The target is guanyl-specific ribonuclease St from Saccharopolyspora erythraea.

Target sequence: EAPCGDTSGFEQVRLADLPPEATDTYELIEKGGPYPYPEDGTVFENREGILPDCAEGYYHEYTVKTPSGDDRGARRFVVGDGGEYFYTEDHYESFRLTIVN

Starting minibinder sequence: SRLEKKIEKMSQEELRAEMEKVAAEMAEIIKKLKKQPYMRDDTYTLKRLVRYFRALKKYAKGVEDLMEAFEEAKKALEEYEKRDAEYAARKAQQ

Structure prediction before any mutation:
Amino acid sequence: EAPCGDTSGFEQVRLADLPPEATDTYELIEKGGPYPYPEDGTVFENREGILPDCAEGYYHEYTVKTPSGDDRGARRFVVGDGGEYFYTEDHYESFRLTIVN
Amino acid sequence: SRLEKKIEKMSQEELRAEMEKVAAEMAEIIKKLKKQPYMRDDTYTLKRLVRYFRALKKYAKGVEDLMEAFEEAKKALEEYEKRDAEYAARKAQQ
Repeated sequence: EAPCGDTSGFEQVRLADLPPEATDTYELIEKGGPYPYPEDGTVFENREGILPDCAEGYYHEYTVKTPSGDDRGARRFVVGDGGEYFYTEDHYESFRLTIVN
Repeated sequence: SRLEKKIEKMSQEELRAEMEKVAAEMAEIIKKLKKQPYMRDDTYTLKRLVRYFRALKKYAKGVEDLMEAFEEAKKALEEYEKRDAEYAARKAQQ
């Protein structure tokens, strides 16, 4: 229930400490695509309220590839309009705030 | 508790509309899972939808007509979680 933009309740992780595929996805997001999956760039609705409470359309989700999987895997970025990069590796069950640089 | 706080603010009309939407989404995911092996992403999605529906149900009245979809989704989730685990076990032996 944190207000929109309030990331203080999230564990932080550096992009460099995430799997290298996270950097690949970060770079795609920063340049606006193209994306490998049709689900990439779609609105994340935050239905369970795990992320700070923002207006509809504020969050968008992107796949972070899992190299050994036959599917999209469980790794995602959820990116807010304010530039927040939330990383999950458990299919939206929990998130860490990604610190770039 | 964050989810409960959001749900507590919803009217009965909003609760029902949301539950109908979730029921339709559960049905669509089940269709995908029937046709495609190794769809752990879709199994996770179904799991989250079932959990969300259950949370909404705690506050909703007059939604008995939606319970069949919920029971079907719970049964499907159990079946597909088992299928995914069996697939993972076979892959580990290769």

None of these binders was made or tested; all structures and binding effects are predictions.

The first variant put arginine in place of the binder's Lys5 and serine in place of Met39. The predicted effect was neutral, and the starting sequence remained the working design. Lys5, in helix 1, had formed a salt bridge with target Glu1, which arginine only grazed. Loop residue 39 went from no steady contact to a faint one with target Asp71.

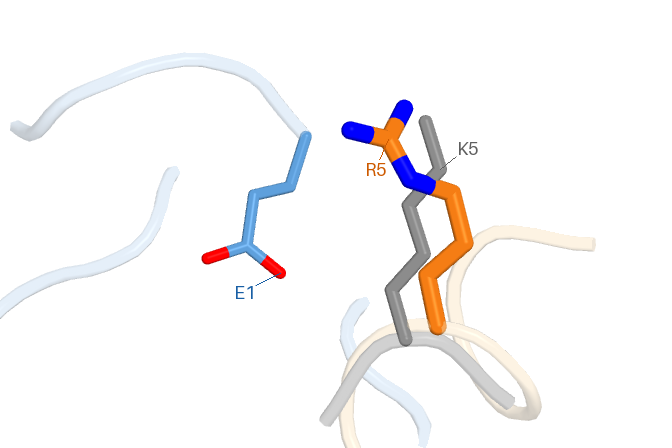
Arginine in place of Lys5 near target Glu1, with the old side chain gray, the new one orange and the target residue blue. Only one of the repeated predictions is pictured each time, with dashes for its possible hydrogen bonds; the text goes by what most predictions agree on, which may be fewer bonds.

Leucine in place of Arg40 and lysine in place of Thr45, both in helix 3, came out behind in the prediction. Leu40 gained a backbone hydrogen bond to target Asp71, while Lys45, like threonine, only brushed target His91. Farther away, binder Arg2 lost its contact with target Glu1, and binder Lys6 its hydrogen bond to the target backbone at Asn46, which may have outweighed the gains.

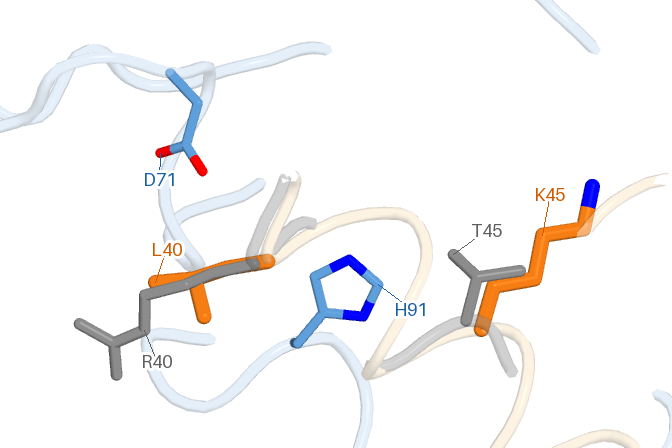
Leucine in place of Arg40 and lysine in place of Thr45, with target Asp71 and His91.

Glutamate in place of Arg2, with lysine in place of Tyr52, was predicted to be very harmful. Arg2 had rested against target Glu1, Gly49 and Ile50, and Tyr52 against target Arg47. The variant could not be placed reliably on the target. Charge repulsion is a plausible cause, since the original pose would put glutamate beside Glu1 and lysine beside Arg47.

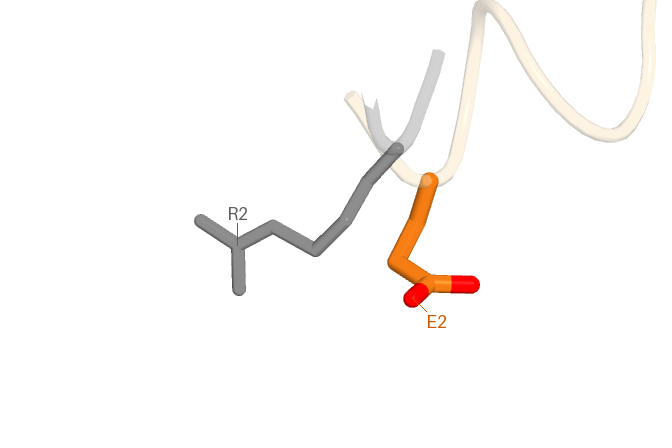
Glutamate in place of Arg2, with the old binder laid onto the new pose and no target residue near enough to draw.

The next variant, with glutamate in place of Tyr38 and arginine in place of Glu71, scored below the working design. The binder's loop residue Tyr38 had skimmed target Asp70 and Asp71, an acidic pair that probably makes a poor neighbor for glutamate. Binder position 71, in helix 4, had no lasting target contact in either form.

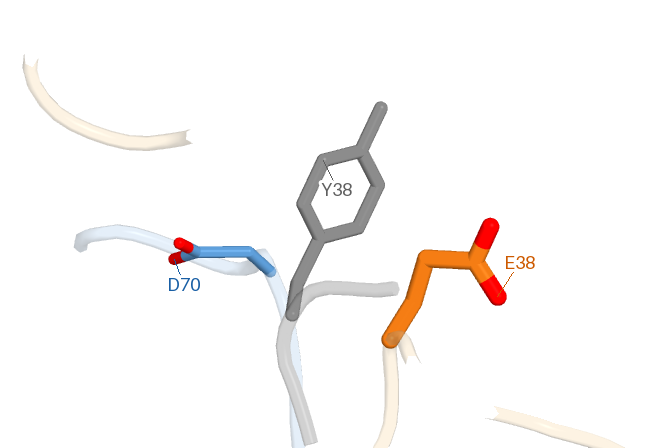
Glutamate in place of Tyr38, beside target Asp70.

Aspartate in place of Gly62 and tyrosine in place of Asp84 left predicted affinity about the same, and neither was kept. These positions, in a loop and helix 4 respectively, made no steady contact with the target before or after. Contacts shifted elsewhere with no apparent net benefit.

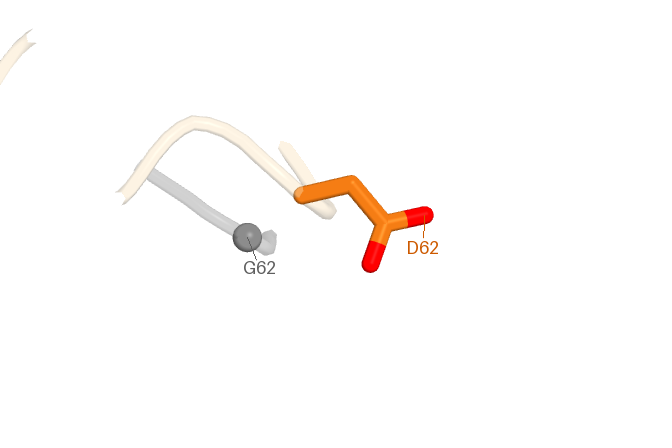
Aspartate in place of Gly62, with no target residue close enough to show.

With leucine in place of both Arg40 and Tyr44, predicted affinity increased, and this variant became the working design. Leu44 lay against target His91, as tyrosine had, while binder Leu40 and Asp41 both gained backbone hydrogen bonds to target Asp71. A smaller side chain at 44 may let helix 3 settle better against the target's loops. Leu40 had also appeared in a losing pair, so it did not guarantee a gain.

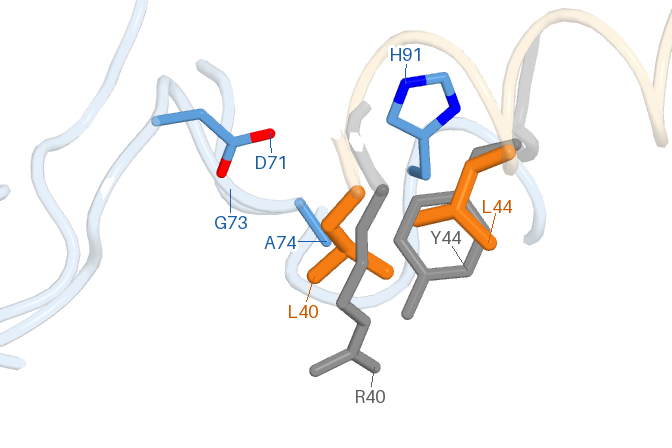
Leucine in place of Tyr44 and Arg40, with target Asp71, Gly73, Ala74 and His91.

Tyrosine in place of Leu3 and tryptophan in place of Glu18 had a negative predicted effect. Position 3 stayed against target Glu48. In helix 2, Glu18 had formed a salt bridge with target Arg47, and tryptophan leaned on that residue instead. Aromatic rings can pair well with arginine, but here the lost charge pairing may have been worth more.

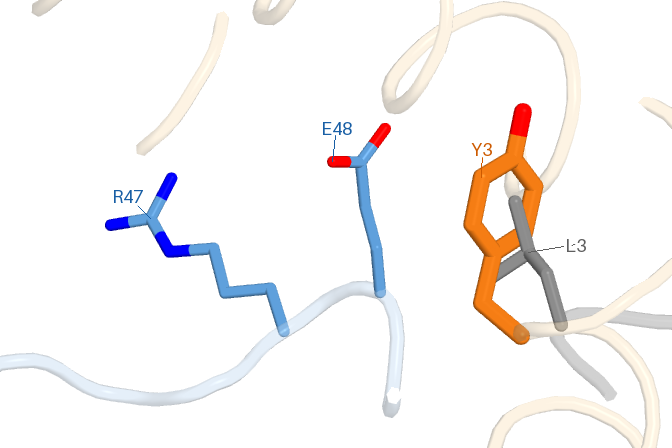
Tyrosine in place of Leu3, near target Arg47 and Glu48.

Arginine in place of Lys5, combined with tyrosine in place of Asp84, came out ahead in the prediction, and both were carried forward. Lys5 had no stable contact in the working design, Arg5 only grazed target Glu1, and Tyr84 stayed off the interface. Elsewhere, binder Lys21 gained a salt bridge to target Glu45, Leu40 met target Gly73, and Lys91 hydrogen-bonded to the target backbone at Ser68. Each substitution had earlier been part of a neutral pair, and their own contacts do not explain the gain.

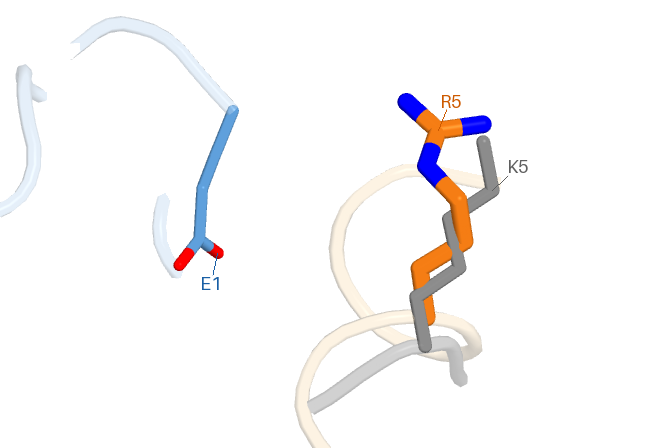
Arginine in place of Lys5, shown with target Glu1.

A variant with methionine in place of Arg2 and asparagine in place of Met39 scored slightly above the working design and replaced it. Met2 kept arginine's contacts with target Glu1 and Gly49, suggesting that a long side chain can serve there without a charge. Asn39 sat against target Asp71, as Met39 by then did. A polar amide may suit that acidic neighbor, though the contacts offer no clear reason for the small gain.

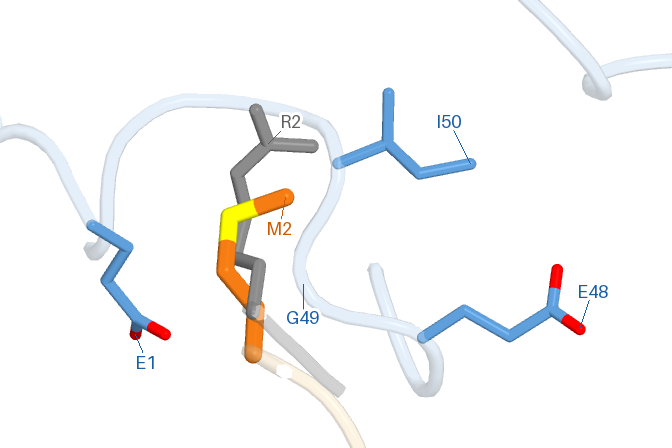
Methionine in place of Arg2, among target Glu1, Glu48, Gly49 and Ile50.

Arginine in place of Met2 and tyrosine in place of Leu44 restored two starting residues, and predicted affinity decreased sharply. Arg2 touched target Glu1 but not Gly49. Tyr44 reached target Ala74 and Asp90 as well as His91, yet binder Asn39 and Asp41 lost contacts with target Asp71. The larger ring may have nudged this stretch of the binder out of position. Since the earlier pair involving position 2 had made little difference, position 44 is the likelier cause, though it was never changed alone.

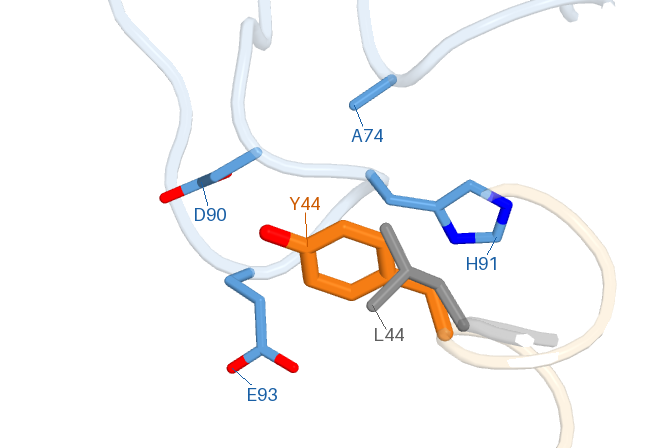
Tyrosine in place of Leu44, with target Ala74, Asp90, His91 and Glu93.

Serine in place of Lys21 and lysine in place of Tyr87 were together predicted to be harmful. Serine gave up the salt bridge to target Glu45 and hardly reached target Arg47. Lys87 traded tyrosine's hydrogen bond to target Asp70 for a salt bridge. Exposed salt bridges often add little, and this one may not have covered the losses.

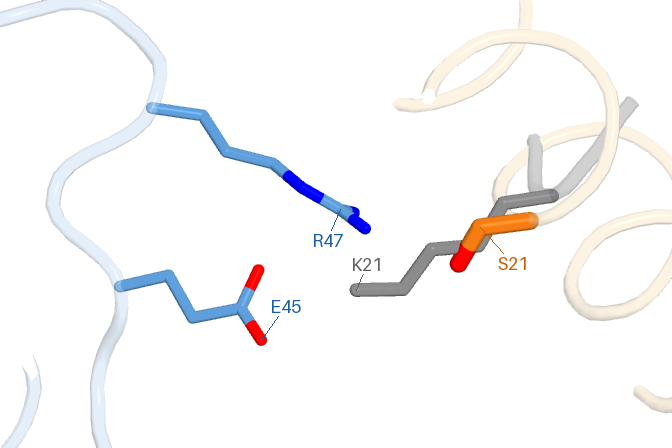
Serine in place of Lys21, near target Glu45 and Arg47.

Arginine in place of Lys6, with glutamine in place of Tyr52, came out slightly behind in the prediction. Where Lys6 had rested on target Gly49, Arg6 formed salt bridges with target Glu1 and Asp53 and hydrogen bonds to the target backbone at Asn46 and Arg47. Gln52 hydrogen-bonded to target Arg47 and Glu48. The richer network brought no benefit, perhaps because polar groups must shed water to pair up, or because the tyrosine ring suited Arg47 better.

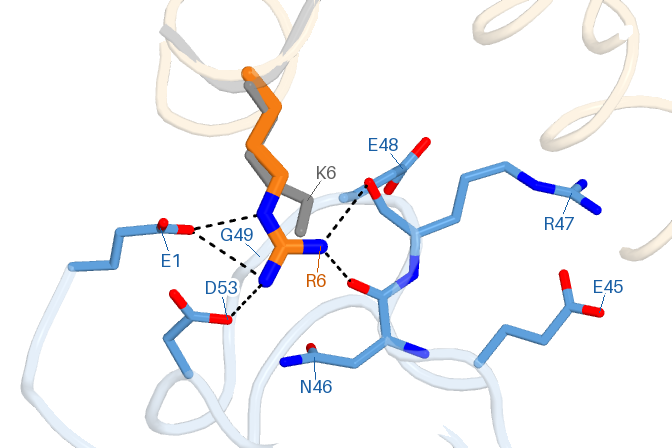
Arginine in place of Lys6, with target Glu1, Asp53 and the stretch from Glu45 to Gly49.

For phenylalanine in place of Glu25 and glutamine in place of Tyr52, the predicted effect was strongly negative. Both new side chains lay against target Arg47, but its salt bridges with binder Glu25 and Glu18 were gone, as was the one between binder Lys21 and target Glu45. The previous variant also carried Gln52 and lost much less, which points to the disrupted charge network of helix 2, although Arg6 may have cushioned that earlier loss.

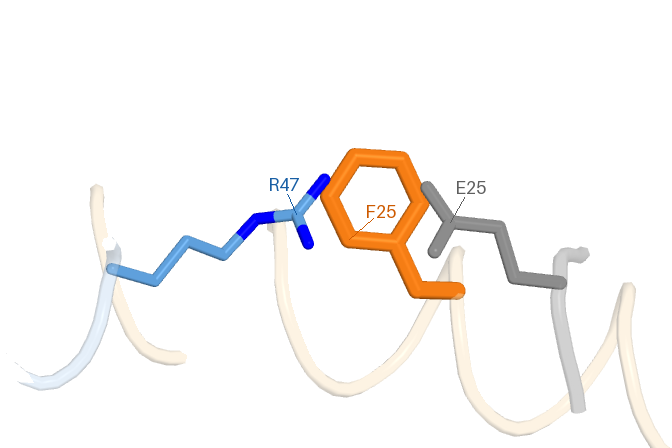
Phenylalanine in place of Glu25, beside target Arg47.

Glutamate in place of Lys21 and serine in place of Asn39 were predicted to be harmless but no better, and the working design stood. Lys21 had paired with target Glu45 while sitting near the like charge of target Arg47. Glutamate reversed that arrangement, plausibly an even trade. Ser39 replaced asparagine's contact with target Asp71 with a hydrogen bond.

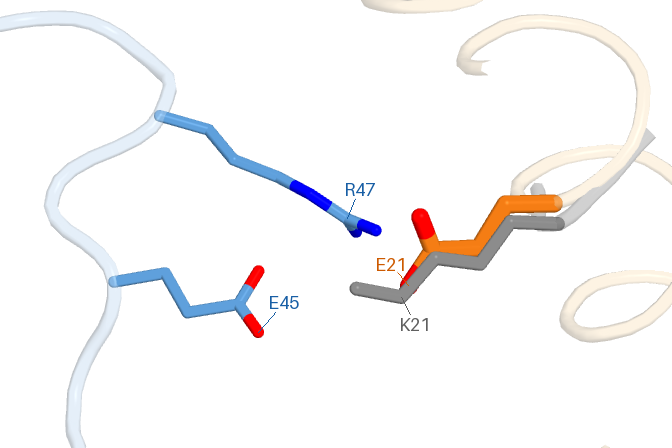
Glutamate in place of Lys21, with target Glu45 and Arg47.

Serine in place of Thr45 and glutamine in place of Lys91 scored level with the working design and were not adopted. Position 45 still only skimmed target His91. Gln91 lost the hydrogen bond to the target backbone at Ser68, suggesting that this bond contributed little.

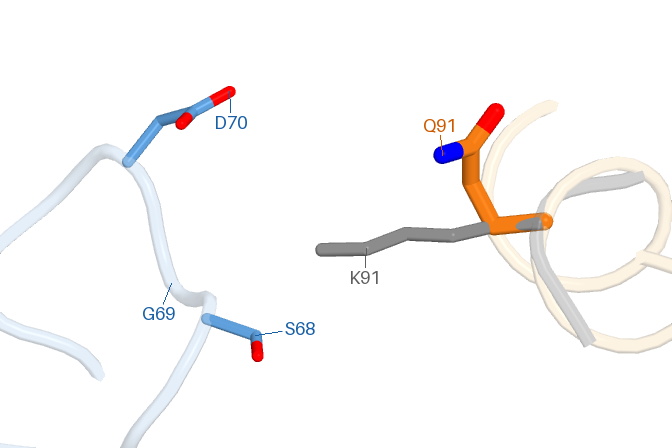
Glutamine in place of Lys91, near target Ser68, Gly69 and Asp70.

The best design overall carried methionine in place of Arg2, arginine in place of Lys5, asparagine in place of Met39, leucine in place of both Arg40 and Tyr44, and tyrosine in place of Asp84. It came out far ahead of the start in the prediction, with a confidently modelled interface.

Final sequence: SMLERKIEKMSQEELRAEMEKVAAEMAEIIKKLKKQPYNLDDTLTLKRLVRYFRALKKYAKGVEDLMEAFEEAKKALEEYEKRYAEYAARKAQQ

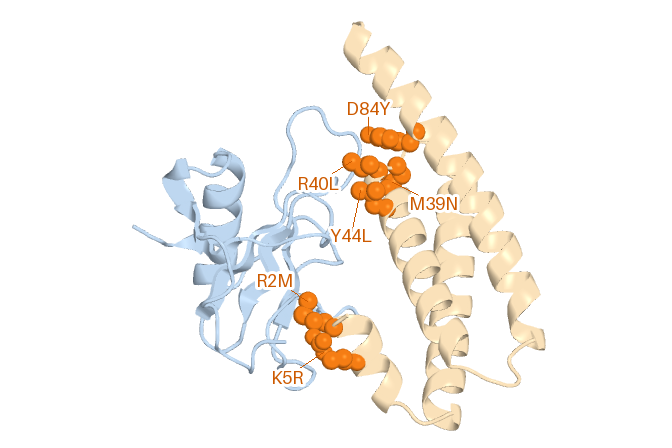
The whole final complex, with the target pale blue, the binder pale orange and the side chains that differ from the start as orange spheres.

Against this target, the predictions favor a binder that matches the charges of a site made mostly of loops. On helix 3, that means aspartate at 41 for target Arg72, Arg76 and His91, and arginines at 48 and 51 for target Glu48, with the latter also reaching Glu93. These three were never varied, so their role is inferred from contacts. Around target Arg47, the predictions favor glutamates at binder positions 18 and 25 and tyrosine at 52. They also favor a compact hydrophobic residue at 44 against target His91, accompanied by leucine at 40, and a long side chain such as methionine at 2.

The changes to avoid, all judged from paired substitutions, are aromatic rings at 18, 25 or 44, loss of the ring at 52, and acidic residues at 2 or 38, beside the target's own acids. Preserving the Arg47 salt bridges and the backbone hydrogen bonds to target Asp71 appeared to matter more for predicted affinity than simply adding contacts.